The target was a bacterial protein, hypervirulence associated protein TUDOR domain-containing protein, or possibly one domain of it: MAQKFQKNQYVRWNYGSGTAKGQIKESYKQKVTKTIKGNEVTRNASDDEPAYLIEQEDGDEVLKSESELSDA

The starting binder was an antibody Fv, numbered here sequentially along each chain: VH: EVQLVQSGAEVKKPGASVKVSCKASGYTYTSYLFHWVRQAPGQGLEWIGGINIYKRKTYYRRKFQGRVTMTADTSTSTVYMELSSLRSEDTAVYYCARKGYPSEDVPHDTWYWGQGTLVTVSS VL: DVQVTQSPSSLSASVGDRVTITCRSSQSLQIGSWFNLLSWYLHKPGKAPQLLIYDASSRASGVPDRFSGSGSGTDFTLTISSLQPEDFATYYCLQLIKKPLTFGQGTKVEIK

Computed backbone of the complex, before any changes:
Amino acid sequence: MAQKFQKNQYVRWNYGSGTAKGQIKESYKQKVTKTIKGNEVTRNASDDEPAYLIEQEDGDEVLKSESELSDA
Amino acid sequence: EVQLVQSGAEVKKPGASVKVSCKASGYTYTSYLFHWVRQAPGQGLEWIGGINIYKRKTYYRRKFQGRVTMTADTSTSTVYMELSSLRSEDTAVYYCARKGYPSEDVPHDTWYWGQGTLVTVSS
Amino acid sequence: DVQVTQSPSSLSASVGDRVTITCRSSQSLQIGSWFNLLSWYLHKPGKAPQLLIYDASSRASGVPDRFSGSGSGTDFTLTISSLQPEDFATYYCLQLIKKPLTFGQGTKVEIK
Repeated sequence: MAQKFQKNQYVRWNYGSGTAKGQIKESYKQKVTKTIKGNEVTRNASDDEPAYLIEQEDGDEVLKSESELSDA
Repeated sequence: EVQLVQSGAEVKKPGASVKVSCKASGYTYTSYLFHWVRQAPGQGLEWIGGINIYKRKTYYRRKFQGRVTMTADTSTSTVYMELSSLRSEDTAVYYCARKGYPSEDVPHDTWYWGQGTLVTVSS
Repeated sequence: DVQVTQSPSSLSASVGDRVTITCRSSQSLQIGSWFNLLSWYLHKPGKAPQLLIYDASSRASGVPDRFSGSGSGTDFTLTISSLQPEDFATYYCLQLIKKPLTFGQGTKVEIK
């Protein structure tokens, strides 16, 4: 299955009371764990539910599953 | 509550340097991007540059390139801006600002501003 | 570099007037269909700049509803529907899409 989002594509997701955005940096189709600002973040990625490392403004990173994201 | 406290007013001679500090307190941590903005008397707001302390990368507006240095001391949550070869045109109020972060339940475009530091350059 | 140009540079107005300020960008500030990376600030002497509008049209927390923003791409407008005494200030747009970040030249709103 082709993944929904491509490298450098802008995506958005909800947080608290608003919406955040960033660019796809990497994608994963298997379980992935990243250390982000000192905390381990895990997503159980698969071919049907890829995970993405997303870069926000100048280096702020998040790890999100495909179902958590929308086109920007 | 996030608060940025800047160092006090400075009076300098032309040709000297000034180093303004900006300490973040009331911390619930998360953004590494700080901006410096100034306003000279009778002028508008002017972005000088910024520093991303996580990526250890600085960004300077061209007119300040070669005269400005931005640094950080993460152990004290303080960023600095040093401006050298001062001219009378550098007389201004200098502001630091820290970008907000979604985990703080604010829009990503929100900046937390310091109170400003008056730098006066005169003979 | 991305340039943003405000109009007018200054204006005189009375309490209760409708005020319109425009900001035009040399490049699109739009990301996808959802974001326009332009903010509006209010600035008074001796105070830090105060955010009014972010993402072109979203009102910042605590900002009165007489302030509204509109526009997309390259053309943006700040509107004050009924000017109040505390609104006499200088207003700036700021583009956030590309470094160097750039403010507009400012619009001084003065009492008539």

All the structures and binding effects that follow came from computational prediction, with none measured in a laboratory.

The site spanned several target strands and their adjoining loops. Heavy-chain L33, N52, K55, K99 and Y101 gathered around the target's acidic stretch from E55 to D60, while CDR-H1 also reached target K37 and CDR-H3 met target Y15 and S17. The light chain's CDR-L1 covered target Y10, R12, T19, K21 and the last residue, A72.

The first design made the heavy-chain change H108->V in CDR-H3, where the histidine had grazed target T19 and K21. After this change, the binder showed a loss in predicted affinity relative to the start. It could not be placed reliably on the target. Such light contacts hardly explained the loss, though the histidine may have supported the shape of its loop.

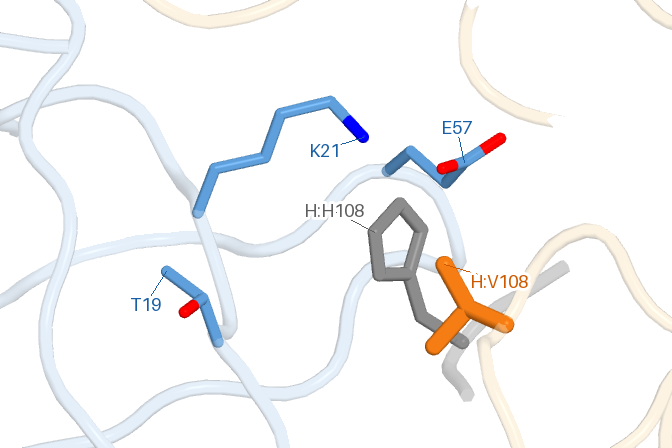
Heavy-chain H108->V is shown with the old side chain in gray, the new one in orange, and target T19, K21 and E57 in blue. The close-ups each come from a single predicted structure, whose polar contacts are dashed; the description keeps to bonds found in a majority of the models.

Light-chain G32->W replaced a CDR-L1 glycine that just reached target A72. Applied to the starting binder, it yielded a looser predicted binder, with no dependable pose. Glycine takes little room and permits unusual backbone angles, so tryptophan may have crowded or distorted the loop.

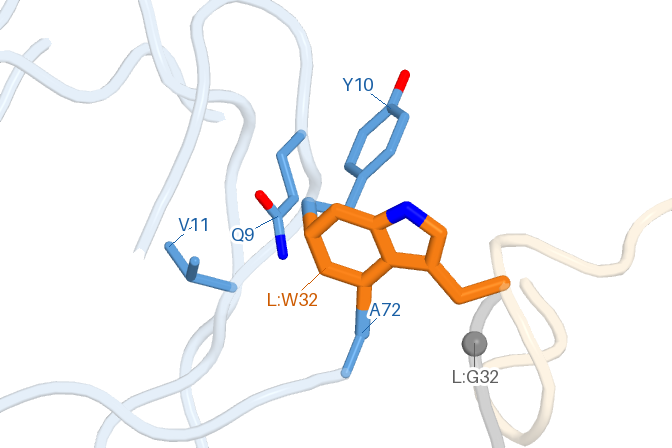
Light-chain G32->W is shown beside target Q9, Y10, V11 and A72.

Heavy-chain N52->G removed a CDR-H2 side chain that hydrogen-bonded to the backbone of target D58. When placed in the starting design, it shifted predicted binding unfavorably. The bound arrangement was uncertain, but glycine has no side-chain amide to offer, so an anchor on the acidic loop was probably lost.

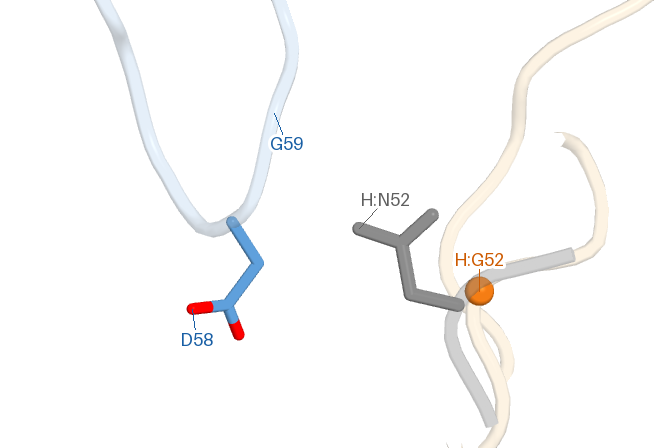
Heavy-chain N52->G is laid onto the earlier pose, with target D58 and G59.

Light-chain W34->G took away a ring that rested against target R12 and A72. After the change, computed affinity fell below that of the start. No trustworthy pose emerged. The likely cost was the packing surface that a large side chain had offered those residues.

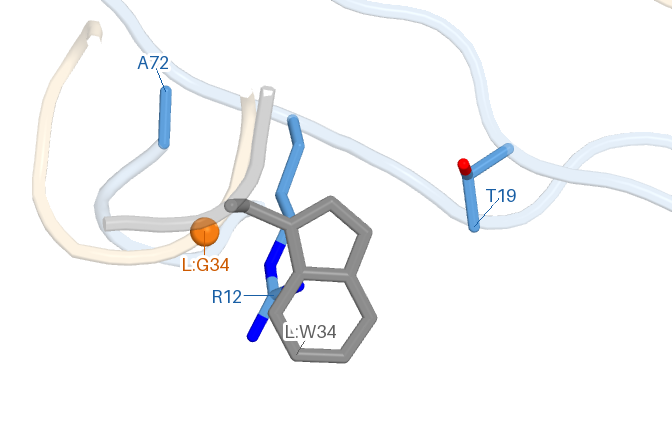
Light-chain W34->G is shown with target R12, T19 and A72.

The next design combined heavy-chain S31->D/N52->D/D105->I. S31 had no lasting contact, N52 bonded to the backbone of target D58, and D105 hydrogen-bonded to target S17. Together the changes yielded a binder expected to hold more loosely than the start, and its pose was unresolved. New acids near an acidic loop and the loss of bonding to S17 were both plausible causes, which this design could not separate.

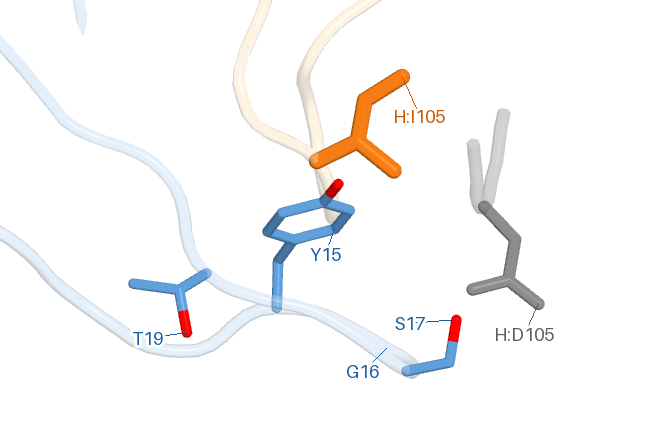
Heavy-chain D105->I is laid onto the earlier pose, with target Y15, G16, S17 and T19.

Heavy-chain Y32->S shrank a CDR-H1 residue that lay against target K37. Placed in the starting design, it shifted predicted binding favorably and was carried forward in the best design so far. The binder moved on the target, and S32 hydrogen-bonded to target D60 through both its backbone and its side chain. Elsewhere in the heavy chain, S31 gained a hydrogen bond to target D58, N52 bonded to target D60, and Y54 settled against target K37. The smaller residue probably let these polar groups approach the acidic loop.

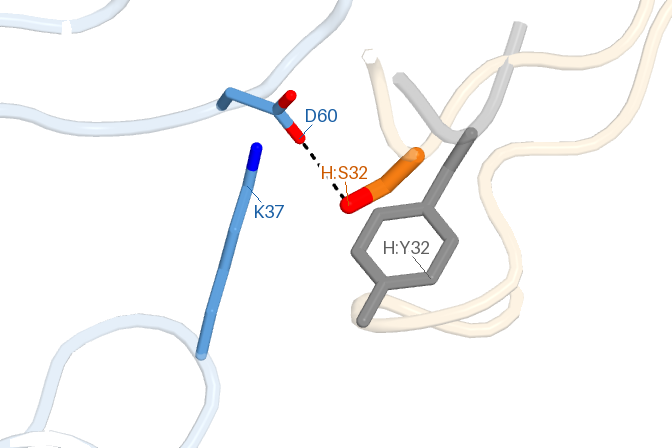
Heavy-chain Y32->S is shown with target K37 and D60.

Heavy-chain L33->D put an acid in place of a leucine that leaned on target D58. After this change, the binder showed a large loss in predicted affinity relative to the best design so far. Its placement was unreliable, but repulsion between the new carboxylate and D58, along with lost packing, was a reasonable explanation.

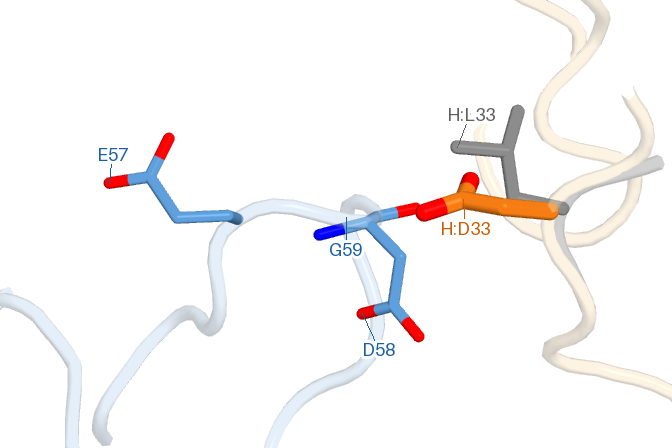
Heavy-chain L33->D is laid onto the earlier pose, with target E57, D58 and G59.

Light-chain F35->W enlarged a ring nestled among target R12, T19, K21 and A72. Applied to this binder, it yielded a much looser predicted complex. Tryptophan touched the same residues, but heavy-chain Y101 lost a hydrogen bond to target D58, and heavy-chain D109 came close to the like-charged target E57. The extra bulk may have nudged the whole Fv, with the cost appearing in the other chain.

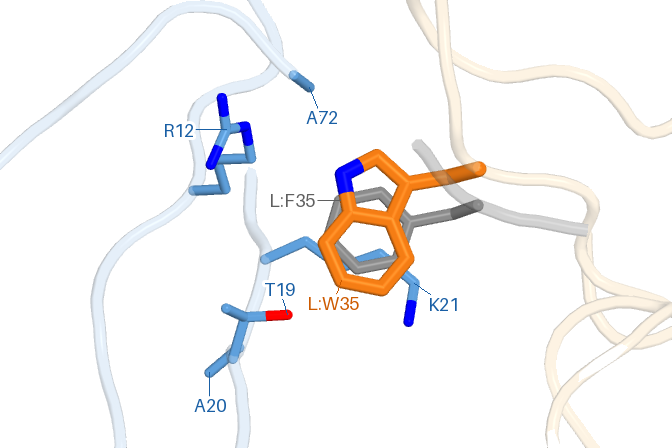
Light-chain F35->W is shown with target R12, T19, A20, K21 and A72.

Heavy-chain N52->D was then tried alone, at an asparagine that now bonded to target D60 as well as the backbone of D58. In the best design so far, it shifted modelled binding very unfavorably and left no credible pose. Aspartate has nearly the shape of asparagine, but it exchanges a hydrogen-bond donor for a negative charge, which probably suited neither partner.

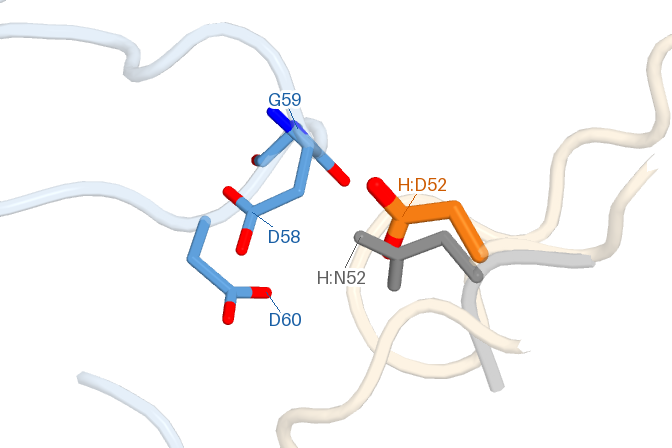
Heavy-chain N52->D is laid onto the earlier pose, with target D58, G59 and D60.

Light-chain F35->L gave a smaller, aliphatic side chain to the position touching target R12, T19, K21 and A72. After the change, predicted affinity dropped far below that of the best design so far, and the new contacts could not be established. Taken with the tryptophan result, this suggested that the patch fitted the size and flat face of phenylalanine closely.

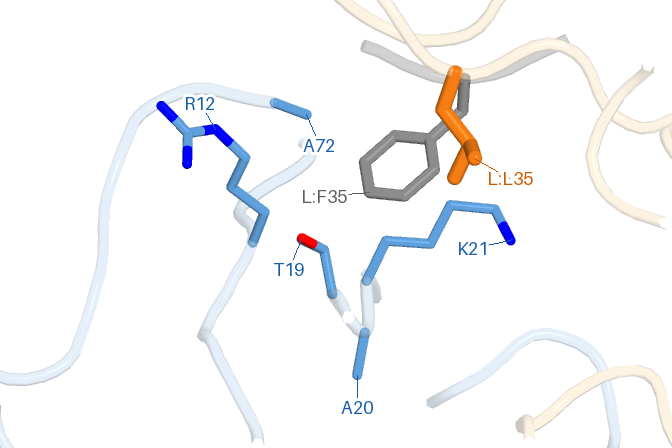
Light-chain F35->L is laid onto the earlier pose, with target R12, T19, A20, K21 and A72.

Heavy-chain E104->P altered a CDR-H3 residue with no persistent target contact. It yielded a tighter predicted binder, which became the best design so far and retained heavy-chain S32. Proline made no lasting contact either, but heavy-chain K99 gained a salt bridge to target D58. The benefit was presumably indirect, from stiffening the loop or removing a negative charge from a binder facing an acidic site.

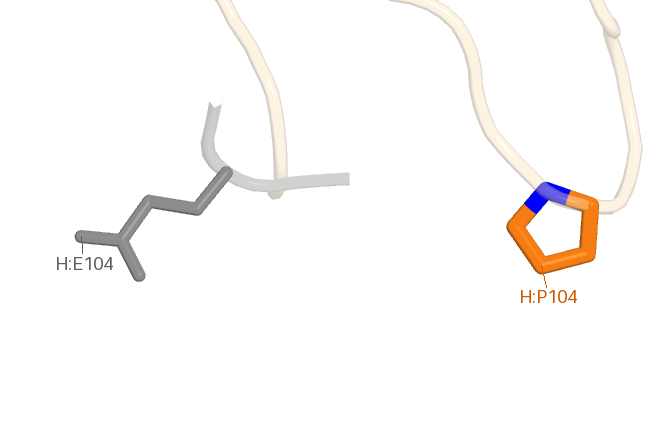
Heavy-chain E104->P is shown with the old binder laid onto the new pose and no target residue near enough to draw.

Heavy-chain L33->Y/Y101->F came with light-chain G32->D. L33 had rested on target D58, and G32 had brushed target A72. Y101 had lain against target Y15 and Q56 while hydrogen-bonding to D58 and D60. Placed in the best design so far, the set shifted predicted binding sharply for the worse, with no reliable pose. Losing the tyrosine hydroxyl may have mattered, although either of the other changes could have disturbed the fit.

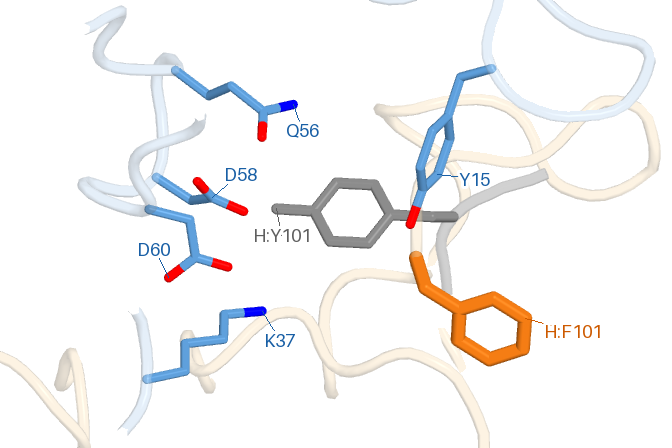
Heavy-chain Y101->F is laid onto the earlier pose, with target Y15, K37, Q56, D58 and D60.

Heavy-chain P107->Y was joined with light-chain S33->N/W34->G. P107 had skimmed target S17 and G18, S33 had bonded backbone to backbone with target A72, and W34 had covered target R12 and A72. After these changes, the binder showed a large loss in computed affinity. Y107 met target A20, N33 kept the backbone bond, and light-chain D55 gained a salt bridge to target K21. However, G34 only grazed A72, heavy-chain K99 lost its bridge to target D58, and heavy-chain Y101 lost its bond to target D60. The new contacts apparently did not repay those losses.

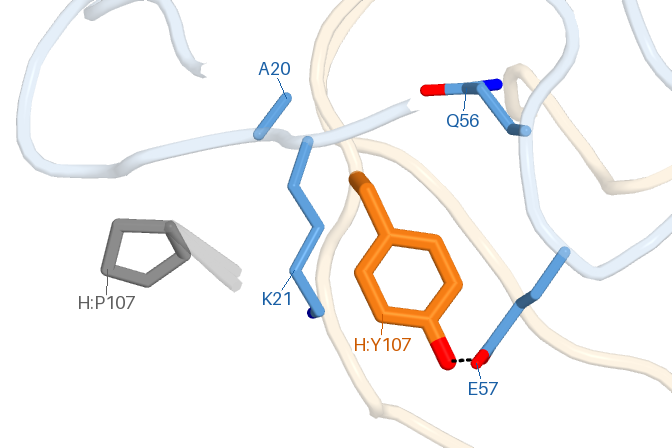
Heavy-chain P107->Y is shown with target A20, K21, Q56 and E57, the old binder laid onto the new pose.

Heavy-chain S31->N/Y54->W and light-chain W34->S altered, respectively, a hydrogen bond to target D58, packing against K37, and packing against R12 and A72. Applied together, they yielded a binder predicted to be far looser, whose position on the target was unclear. A small residue at light-chain position 34 echoed the earlier glycine result, but the larger heavy-chain residues could also have contributed.

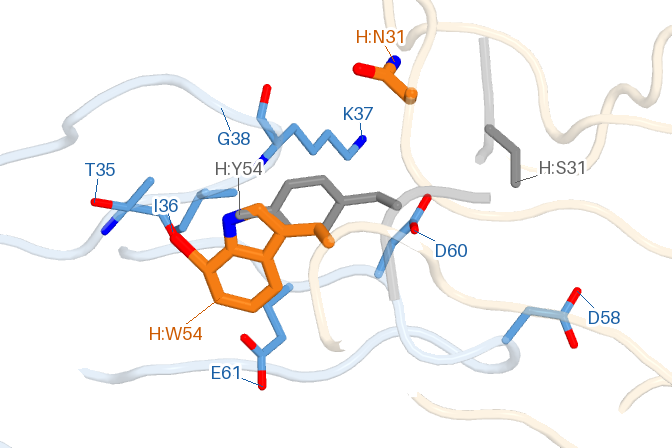
Heavy-chain S31->N/Y54->W is shown with target T35, I36, K37, G38, D58, D60 and E61.

Heavy-chain N52->S shortened the side chain that linked target D60 and the backbone of D58. When placed in the best design so far, it caused a large unfavorable shift in predicted binding. Serine kept the bond to D58 but not that to D60. Heavy-chain K99 came to rest on D58, yet CDR-H1 lost hydrogen bonds from S31 to D58, from the T30 backbone to target K37, and from the S32 backbone to D60. Asparagine seemed to organize a network that glycine, aspartate and serine could not sustain.

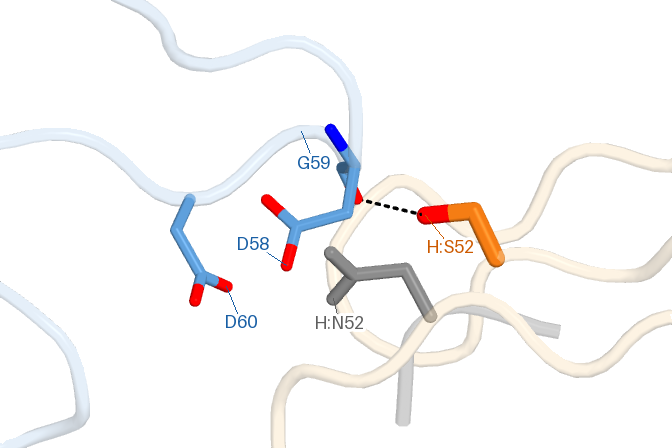
Heavy-chain N52->S is shown with target D58, G59 and D60.

Heavy-chain S103->T accompanied light-chain I31->L/W34->L. S103 had lightly touched target S17, I31 had lain on target Y10, and W34 on target R12 and A72. After these changes, predicted affinity was about level with the best design so far, which stayed as it was. Each new residue kept its predecessor's partners. Light-chain L34 and S33 added hydrogen bonds to the backbone of A72, while light-chain F35 lost contact with target T19. Leucine apparently supplied enough bulk at position 34 in this combination.

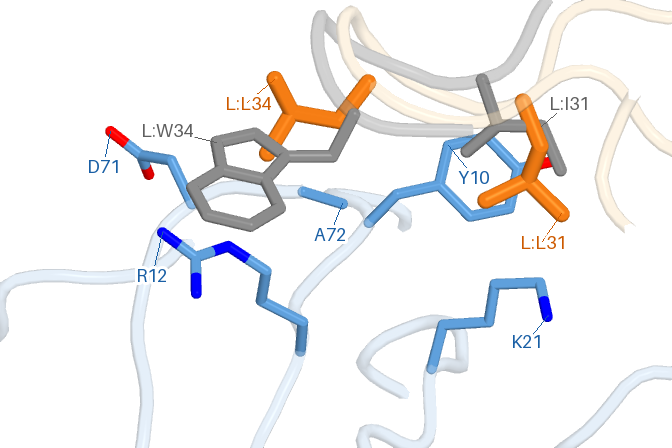
Light-chain I31->L/W34->L is shown with target Y10, R12, K21, D71 and A72.

Heavy-chain P102->F/D109->E was paired with light-chain W34->R. P102 had sat against target Y15 and G18, D109 had no stable contact, and W34 had covered target R12 and A72. Applied to the best design so far, the changes yielded a tighter predicted binder and were kept. F102 rested on G18, E109 just reached target K21, and R34 preserved the packing despite bringing a positive charge near R12. In the heavy chain, S103 now met Y15, and D105 touched target V62 and bonded through its backbone to target W13, although K99 lost its salt bridge to target D58. A reseated CDR-H3 may have outweighed the costs, but no single change could be credited.

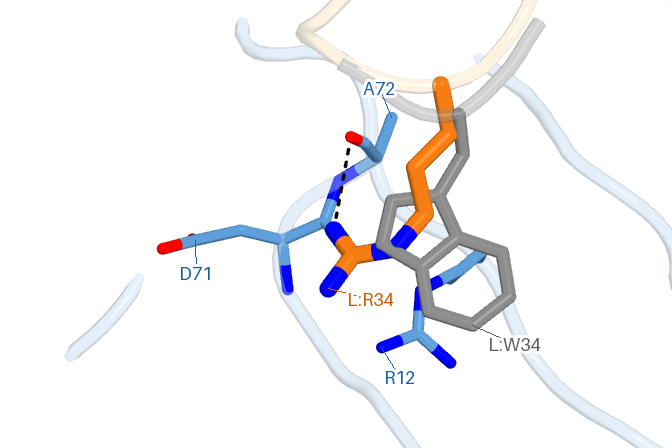
Light-chain W34->R is shown with target R12, D71 and A72.

That design was the best overall, carrying heavy-chain Y32->S/P102->F/E104->P/D109->E and light-chain W34->R. Its predicted binding was far better than that of the start, and its interface was modelled with moderate confidence.

Its sequence was: VH: EVQLVQSGAEVKKPGASVKVSCKASGYTYTSSLFHWVRQAPGQGLEWIGGINIYKRKTYYRRKFQGRVTMTADTSTSTVYMELSSLRSEDTAVYYCARKGYFSPDVPHETWYWGQGTLVTVSS VL: DVQVTQSPSSLSASVGDRVTITCRSSQSLQIGSRFNLLSWYLHKPGKAPQLLIYDASSRASGVPDRFSGSGSGTDFTLTISSLQPEDFATYYCLQLIKKPLTFGQGTKVEIK

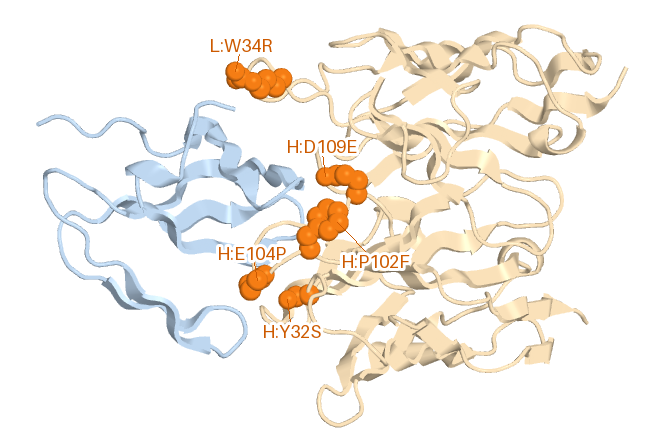
The whole final complex is shown with the target in pale blue, the binder in pale orange, and the side chains that differ from the start as orange spheres.

Against this target, the predictions favored hydrogen-bond donors around the acidic loop at D58 and D60. In the heavy chain, that meant asparagine at 52 and a small serine at 32, supported by S31, Y101 and the nonpolar L33. Beside them, heavy-chain K55 formed salt bridges with target E55 and E61, and heavy-chain Y54 lay against target K37, though neither was tested alone. In CDR-H3, the predictions favored proline at 104, and the best design laid residues 102 to 106 along the target strands bearing W13, Y15, G18 and V62.

On the light chain, the predictions favored phenylalanine at 35 and a substantial side chain at 34 to cover target R12 and A72, where tryptophan, leucine and arginine each served in their own settings. They argued against acids at heavy-chain 33 or 52, shortening heavy-chain N52, valine at heavy-chain 108, tryptophan at light-chain 32, very small residues at light-chain 34, and exchanging light-chain F35 for either tryptophan or leucine.